# Substitutions in a minibinder against a DJ-1/PfpI family protein

The target is a DJ-1/PfpI family protein from Eubacteriales, possibly a single domain of it.

Target sequence: MCDASVFLGKMGILNNVKHTSNDLHDLKQWAGDSYMGEEKYMMQPAVSDNNIITANGTAPLEFAKEVMIALEVAPQKSILEWYNFHKYGCYEAPMPHM

Starting binder sequence: SIDEIVAFLRGGLAVIVDALLPRIEEAESEDEFREWLRDAGFEDEDSESVAAFIFIFRLYKSS

The two are predicted to dock like this:
């Protein structure tokens, strides 16, 4: 019941943007008739489209990456270095400059 | 007041950037931004979701 994409689905916000969630079936069930976005649902950890960012609950790192890119907190290359370091660790990815 | 456009609840991840950015910009302190997060439904200060938003807030303010 704590899937933020359900809240956006109830508001109709997901009908015109690519998005994801914890589970498509649950999203359809809990958002109800206001949600008409199934054909834009992506089986990806996090999705950014038209400044709407949604993510599976297991993907907080991917979510944070997409939010940082959208907010332009640093150059995209730097954000991707940060992501790779935290995703794969210091033995597989170089230290980010952030 | 709670903004209906922020849906970053425990266990779920979603945000409307056009609603988030003005709140980050207008907050004069981290405590003020935390209050907005609570009003938006993020009542667990120790959650990973709140920690992620605070990390992003700090990065934005320091850039």
């Amino acid at each position: 019941m704590c899937d933020a994409s359900v809240f956006l689905g109830k508001m109709g916000i997901l009908n015109n943007v690519k998005h994801t969630s914890n589970d498509l079936h649950d999203l359809k069930q809990w958002a109800g008739d206001s949600y008409m976005g199934e054909e834009k649902y992506m089986m990806q950890p996090a999705v950014s489209d038209n400044n709407i960012i949604t993510a599976n609950g297991t993907a907080p790192l991917e979510f944070a990456k997409e939010v940082m890119i959208a907010l332009e907190v640093a150059p995209q290359k730097s954000i991707l270095e940060w992501y790779n370091f935290h995703k794969y660790g210091c033995y597989e990815a170089p230290m980010p400059h952030m | 007041s709670i903004d209906e456009i922020v849906a970053f609840l425990r266990g779920g991840l979603a945000v409307i950037v056009d609603a988030l950015l003005p709140r980050i910009e207008e907050a004069e302190s981290e405590d003020e931004f935390r209050e907005w997060l609570r009003d938006a439904g993020f009542e667990d200060e120790d959650s990973e979701s709140v920690a992620a938003f605070i990390f992003i807030f700090r990065l934005y303010k320091s850039s």

All structures and binding effects described here are computed predictions, with no experimental measurement behind them.

## 1. A14F, D18S, L59R

Together, A14F, D18S and L59R are predicted to diminish binding. In the starting binder, strand residue A14 sits against target A4, L8 and T54, D18 in helix 1 grazes target N51, and L59 in helix 3 contacts target V73 and M98. The mutant cannot be placed reliably, so its contacts are unknown. Crowding at position 14 or charge at the nonpolar site of 59 could be responsible.

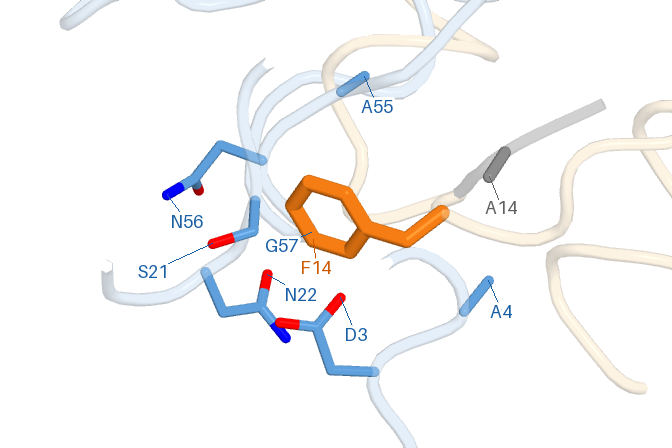
A14F near target A4, A55 and N56, with the mutant laid onto the earlier pose (old side chain gray, new orange, target residues blue). Here and below, any dashes link polar atoms that lie close in one sampled model; the description keeps to bonds found in a majority of the models.

## 2. F55L

With F55L, the modelled interface improves. This helix 3 position contacts target M68 and W82 both before and after the substitution, so the list of partners does not explain the gain. Leucine may simply fit these hydrophobic side chains better than a rigid ring does. The mutant becomes the parent sequence.

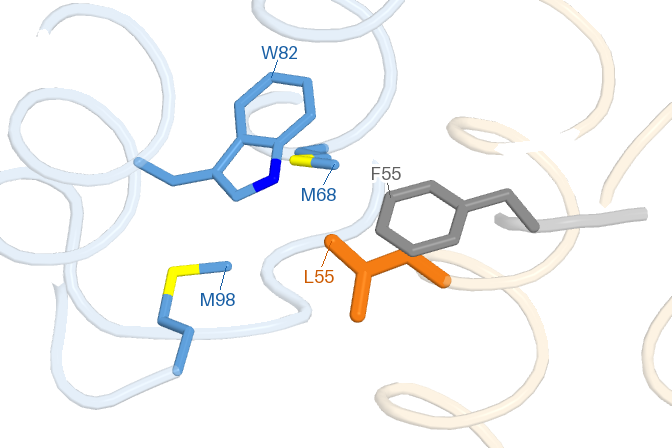
F55L with target M68, W82 and M98.

## 3. L21I, I56L, L59H

Combining L21I, I56L and L59H is predicted to diminish binding. In the parent sequence, L21 in helix 1 meets target L71, I56 in helix 3 meets target V67 and M68, and L59 meets target V73. Two substitutions alter only branching, whereas histidine adds polarity to a hydrophobic patch. Without a dependable model of the complex, their effects cannot be separated.

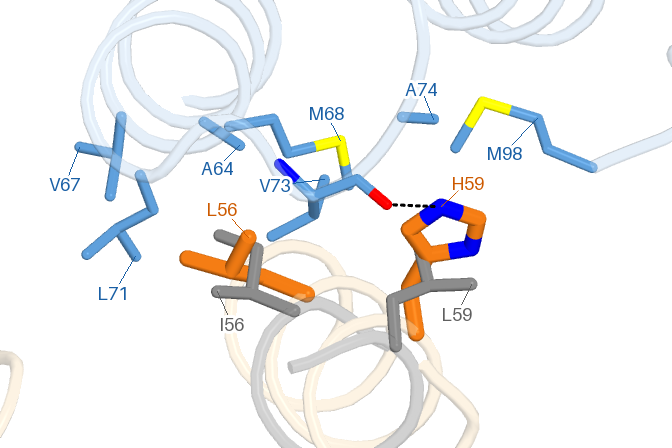
I56L and L59H with target V67, M68, L71 and V73.

## 4. G12A, V17I, F53V

The G12A, V17I, F53V mutant is predicted to diminish binding sharply. Loop residue G12 originally skirts several target residues, including N22 and G57, and may leave little room for a methyl group. V17 forms a backbone hydrogen bond with target N51 and touches target I53, while F53 in helix 3 lies against target F63. The mutant's placement is uncertain, but crowding and the loss of an aromatic contact are both plausible costs.

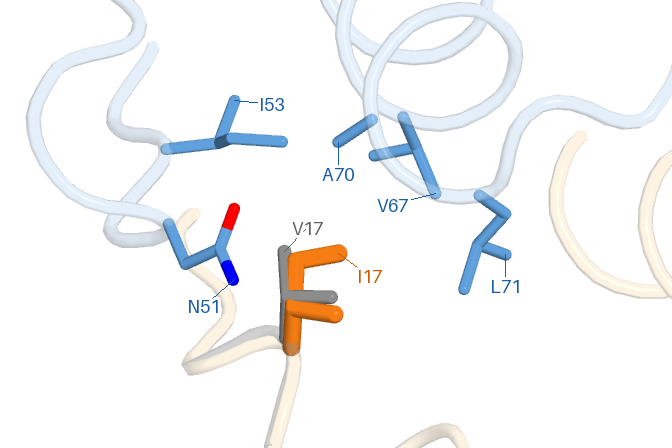
V17I with target N51, I53, A70 and L71.

## 5. L20F, E48Y, Y60F

When L20F, E48Y and Y60F are introduced, the modelled interface deteriorates. In helix 1, F20 firms up leucine's marginal contact with target V67 and L71, and the backbone of binder G11 gains a hydrogen bond to target N22. In helix 3, however, position 48 loses its faint contact with target P60, and position 60 disengages from target V73. These losses may outweigh the gains.

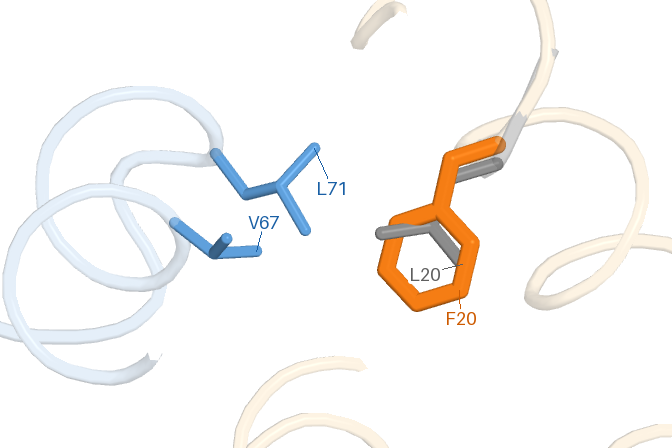
L20F with target V67 and L71.

## 6. L13F, S49E, L55F

L13F, S49E and L55F jointly are predicted to diminish binding. On the binder strand, F13 keeps the backbone hydrogen bond to target A55 and extends its contacts to target N56 and G57. In helix 3, E49 loses serine's light touch on target P60, while F55 still meets target M68 and W82. Because L55F reverses the substitution favored in mutant 2, it probably contributes to the decline and could mask a benefit from F13.

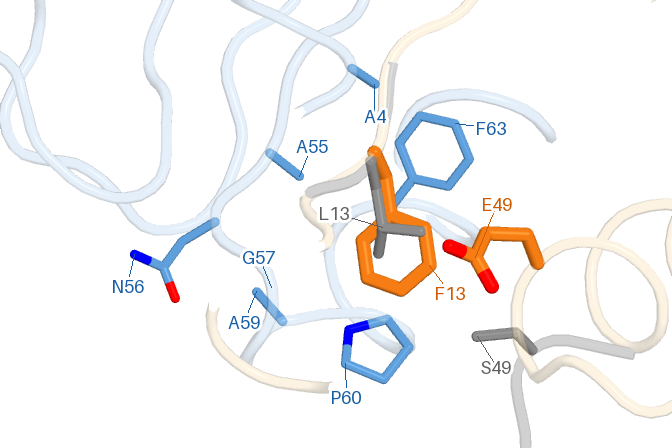
L13F and S49E with target A55, N56, G57, P60 and F63.

## 7. A14Q, L55M

The pair A14Q and L55M causes the modelled interface to deteriorate. Q14 retains alanine's neighbors and adds a hydrogen bond to target S5, but M55 touches only target W82, giving up target M68. The new polar bond apparently does not compensate for reduced hydrophobic contact or for the cost of accommodating glutamine.

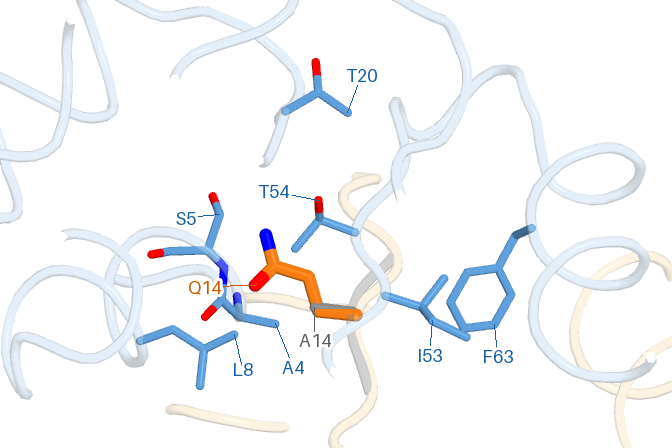
A14Q with target A4, S5, L8 and T54.

## 8. V6G, D18L

V6G with D18L is predicted to diminish binding greatly. Glycine removes the loop side chain that rests on target F7, and leucine removes a polar group near target N51. No reliable bound arrangement emerges, leaving a looser loop and a poor match to asparagine as untested explanations.

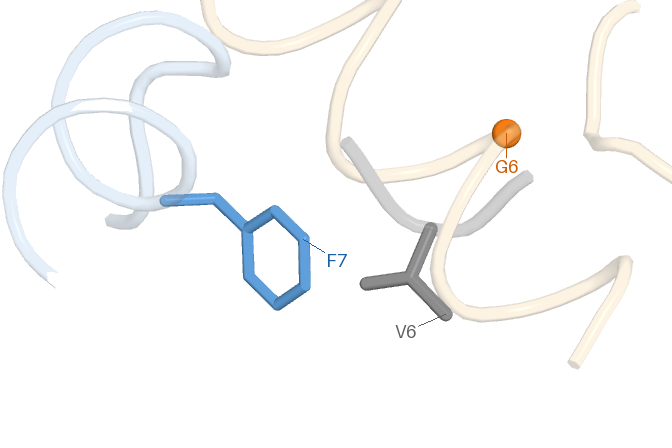
V6G beside target F7, with the mutant laid onto the earlier pose.

## 9. L9A, L13Y

With L9A and L13Y, the modelled interface improves markedly. L9 has no persistent target partner, whereas the smaller A9 settles against target A4. Y13 preserves the backbone hydrogen bond to target A55 and the contacts with target P60 and F63, and also reaches target G57. Elsewhere, binder G11 bonds to target N22 and binder F53 meets target V67, although binder A14 leaves target T54.

A less bulky loop and a broader ring may together seat this segment more closely. Neither substitution is tested alone, and both enter the parent sequence.

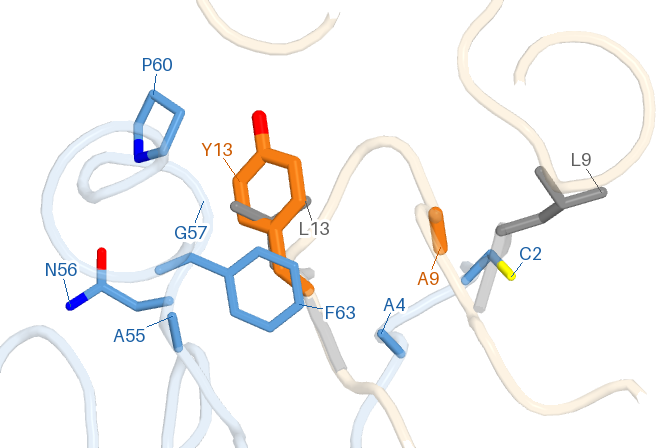
L13Y and L9A with target A4, A55, G57, P60 and F63.

## 10. A14Q, L59T

Introducing A14Q and L59T is predicted to diminish binding substantially. The substitutions put polar groups where A14 meets target A4 and L8 and where L59 meets target V73. The complex is too uncertain to give new contacts. Glutamine's second appearance in a disfavored mutant suggests that position 14 suits a small residue, though threonine may also be too short to replace leucine.

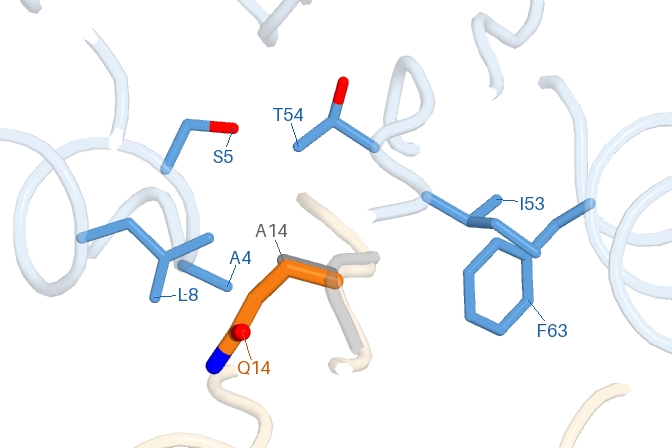
A14Q with target A4, S5, L8 and T54.

## 11. V17S, L59R

For V17S with L59R, the modelled interface deteriorates severely. Serine could in principle keep the backbone hydrogen bond to target N51, but it lacks the nonpolar surface that V17 presents to target I53. Arginine again places a charge beside target V73. These remain inferences, as the mutant finds no trustworthy position on the target.

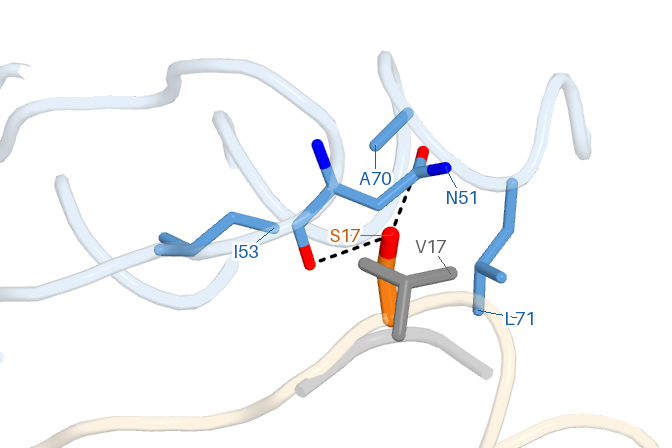
V17S with target N51, I53, A70 and L71.

## 12. L20Y, E48A, S49H

The combination of L20Y, E48A and S49H is predicted to diminish binding strongly. Y20 makes fuller contact with target V67 and L71, and H49 with target P60, while A48 retains only a trace of glutamate's contact with target L61. These changes do not readily explain so large a decline. As in mutant 5, a ring at position 20 adds contact without an overall benefit.

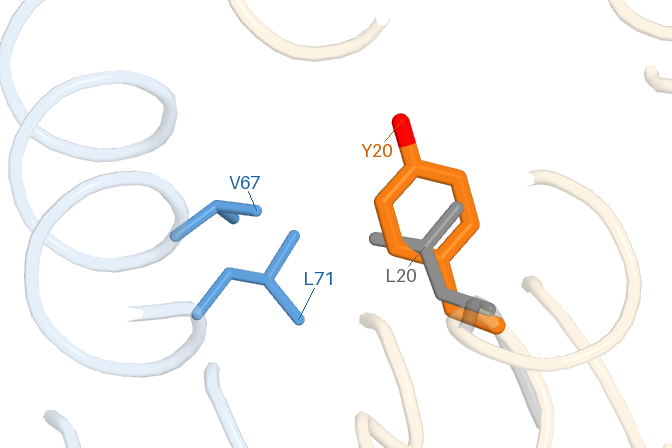
L20Y with target V67 and L71.

## 13. R10G, L21R, S63Q

R10G, L21R and S63Q together are predicted to boost binding. R10 only brushes target C2, whereas G10 forms backbone hydrogen bonds with target C2 and N22, perhaps because glycine lets the loop turn more freely. R21 maintains contact with target L71, presumably through its aliphatic stem. At the C-terminus, Q63 hydrogen-bonds to the backbone of target E72 and V73, which serine does not engage.

Binder D18 also gains a backbone hydrogen bond with target N51, and binder Y60 reaches target L71. The individual contributions are unresolved, and all three substitutions join the parent sequence.

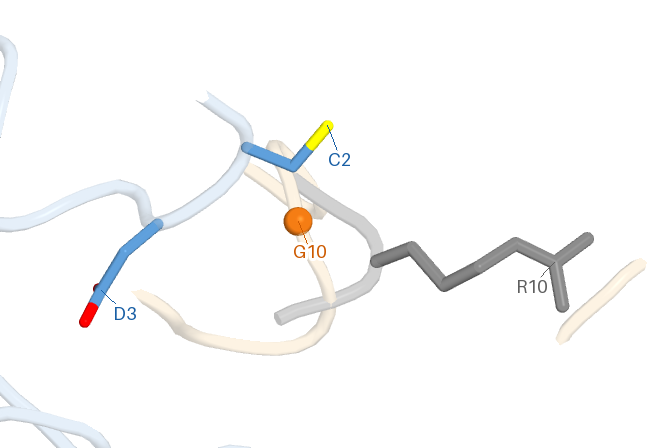
R10G with target C2 and D3.

## 14. R21L, I56E, L59R

With R21L, I56E and L59R, the modelled interface deteriorates sharply. L21 no longer holds target L71. E56 leaves target V67 and M68 for L71, and R59 exchanges contact with target V73 for a hydrogen bond to the backbone of target L71. Binder F42 and S49 now meet target F63, while binder V17 loses target A70 and L71. This rearrangement suggests that charges on the hydrophobic face of helix 3 shift the binder.

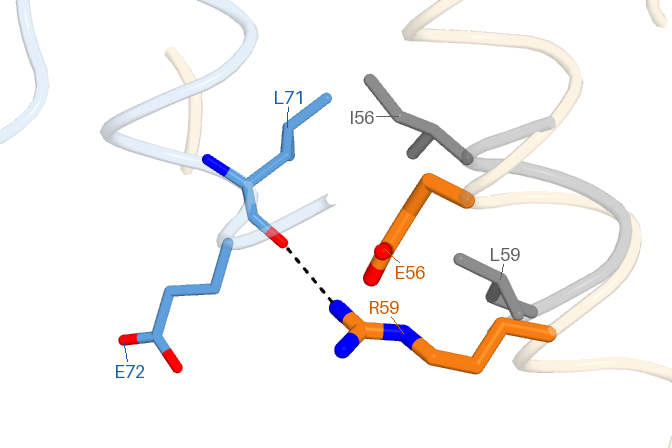
I56E and L59R near target L71 and E72, with the earlier binder laid onto the new pose.

## 15. I2L

I2L leaves predicted binding essentially unchanged. Neither side chain at this N-terminal loop position contacts the target consistently, which fits the neutral result, although binder V17 loses its contact with target L71. The parent sequence keeps I2.

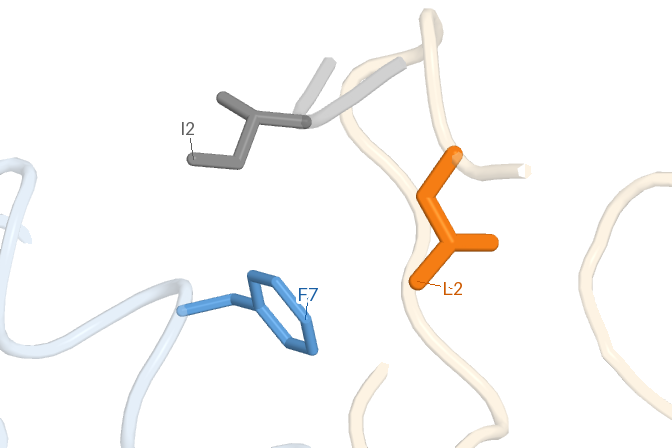
I2L and target F7, with the earlier binder laid onto the new pose.

## 16. V15A

After V15A, the modelled interface is about as good as before. Alanine keeps the backbone hydrogen bond with target I53 and the contact with target F63, but gives up packing against I53. Binder I5 and F8 gain contacts with target F63 and D3, respectively, while binder D18 loses its backbone bond to target N51. Strand pairing may matter more here than side-chain size. V15 is retained.

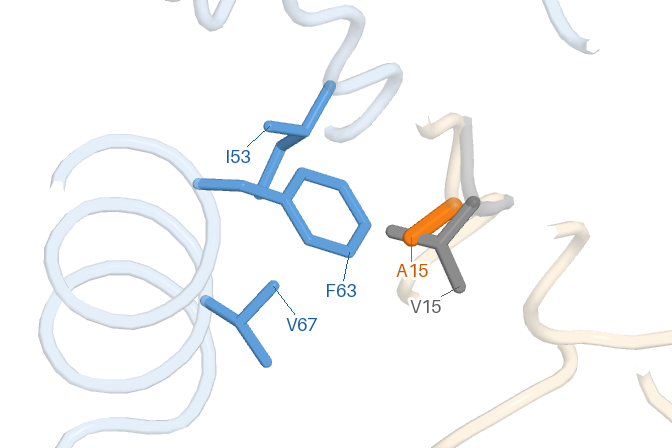
V15A with target I53, F63 and V67.

## 17. A7W, D18Y, L59Y

The A7W, D18Y, L59Y mutant is predicted to diminish binding considerably. Loop residue W7 adds target F7 to its contact with target A4. Y59 spreads from target V73 to M68 and M98, hydrogen-bonding to the M98 backbone. Y18 still bonds to target N51 but loses the backbone hydrogen bond. The mostly expanded contacts do not account for the decline, though three bulky rings may be hard to accommodate.

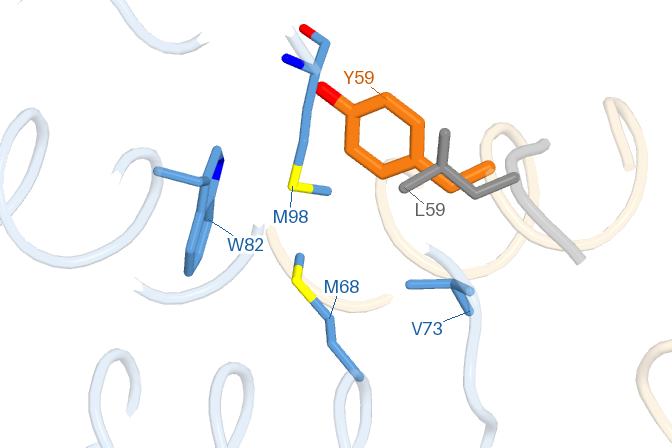
L59Y with target M68, V73, W82 and M98.

## Final design and target preferences

The best design is mutant 13, which carries L9A, R10G, L13Y, L21R, F55L and S63Q. Its interface is modelled with confidence, and it is predicted to bind far better than the starting binder.

Final binder sequence: SIDEIVAFAGGGYAVIVDALRPRIEEAESEDEFREWLRDAGFEDEDSESVAAFILIFRLYKSQ

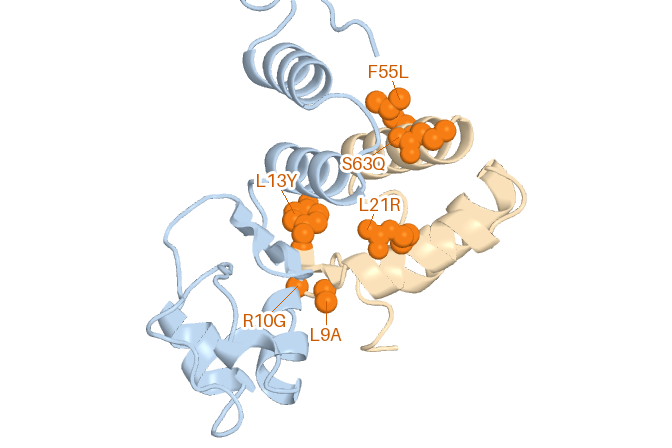
The final complex, with the target pale blue, the binder pale orange and side chains that differ from the start shown as orange spheres.

The predictions favor a binder that pairs with the target's exposed strand, through backbone hydrogen bonds from binder positions 13, 15 and 17 to target A55, I53 and N51. The preferred side chains are tyrosine at 13, over target P60 and F63, alanine at 14, valine or alanine at 15, valine at 17 and aspartate at 18. Small residues at 9 to 12 appear to let the preceding loop approach target C2, A4, N22 and G57.

On helix 3, the models favor a hydrophobic face of F53, L55, I56, L59 and Y60 covering target F63, V67, M68, L71, V73 and W82. Leucine at 55 is the only gain shown by a lone substitution. Polar residues fit at the margins, as with R21 beside target L71 and Q63 beside the target backbone.

The predictions argue against larger residues at 14, rings at 20, nonpolar replacements at 18, and charged or polar residues at 17, 56 and 59, although each was tested only alongside other substitutions. Extra contacts from bulkier side chains do not by themselves ensure better predicted binding.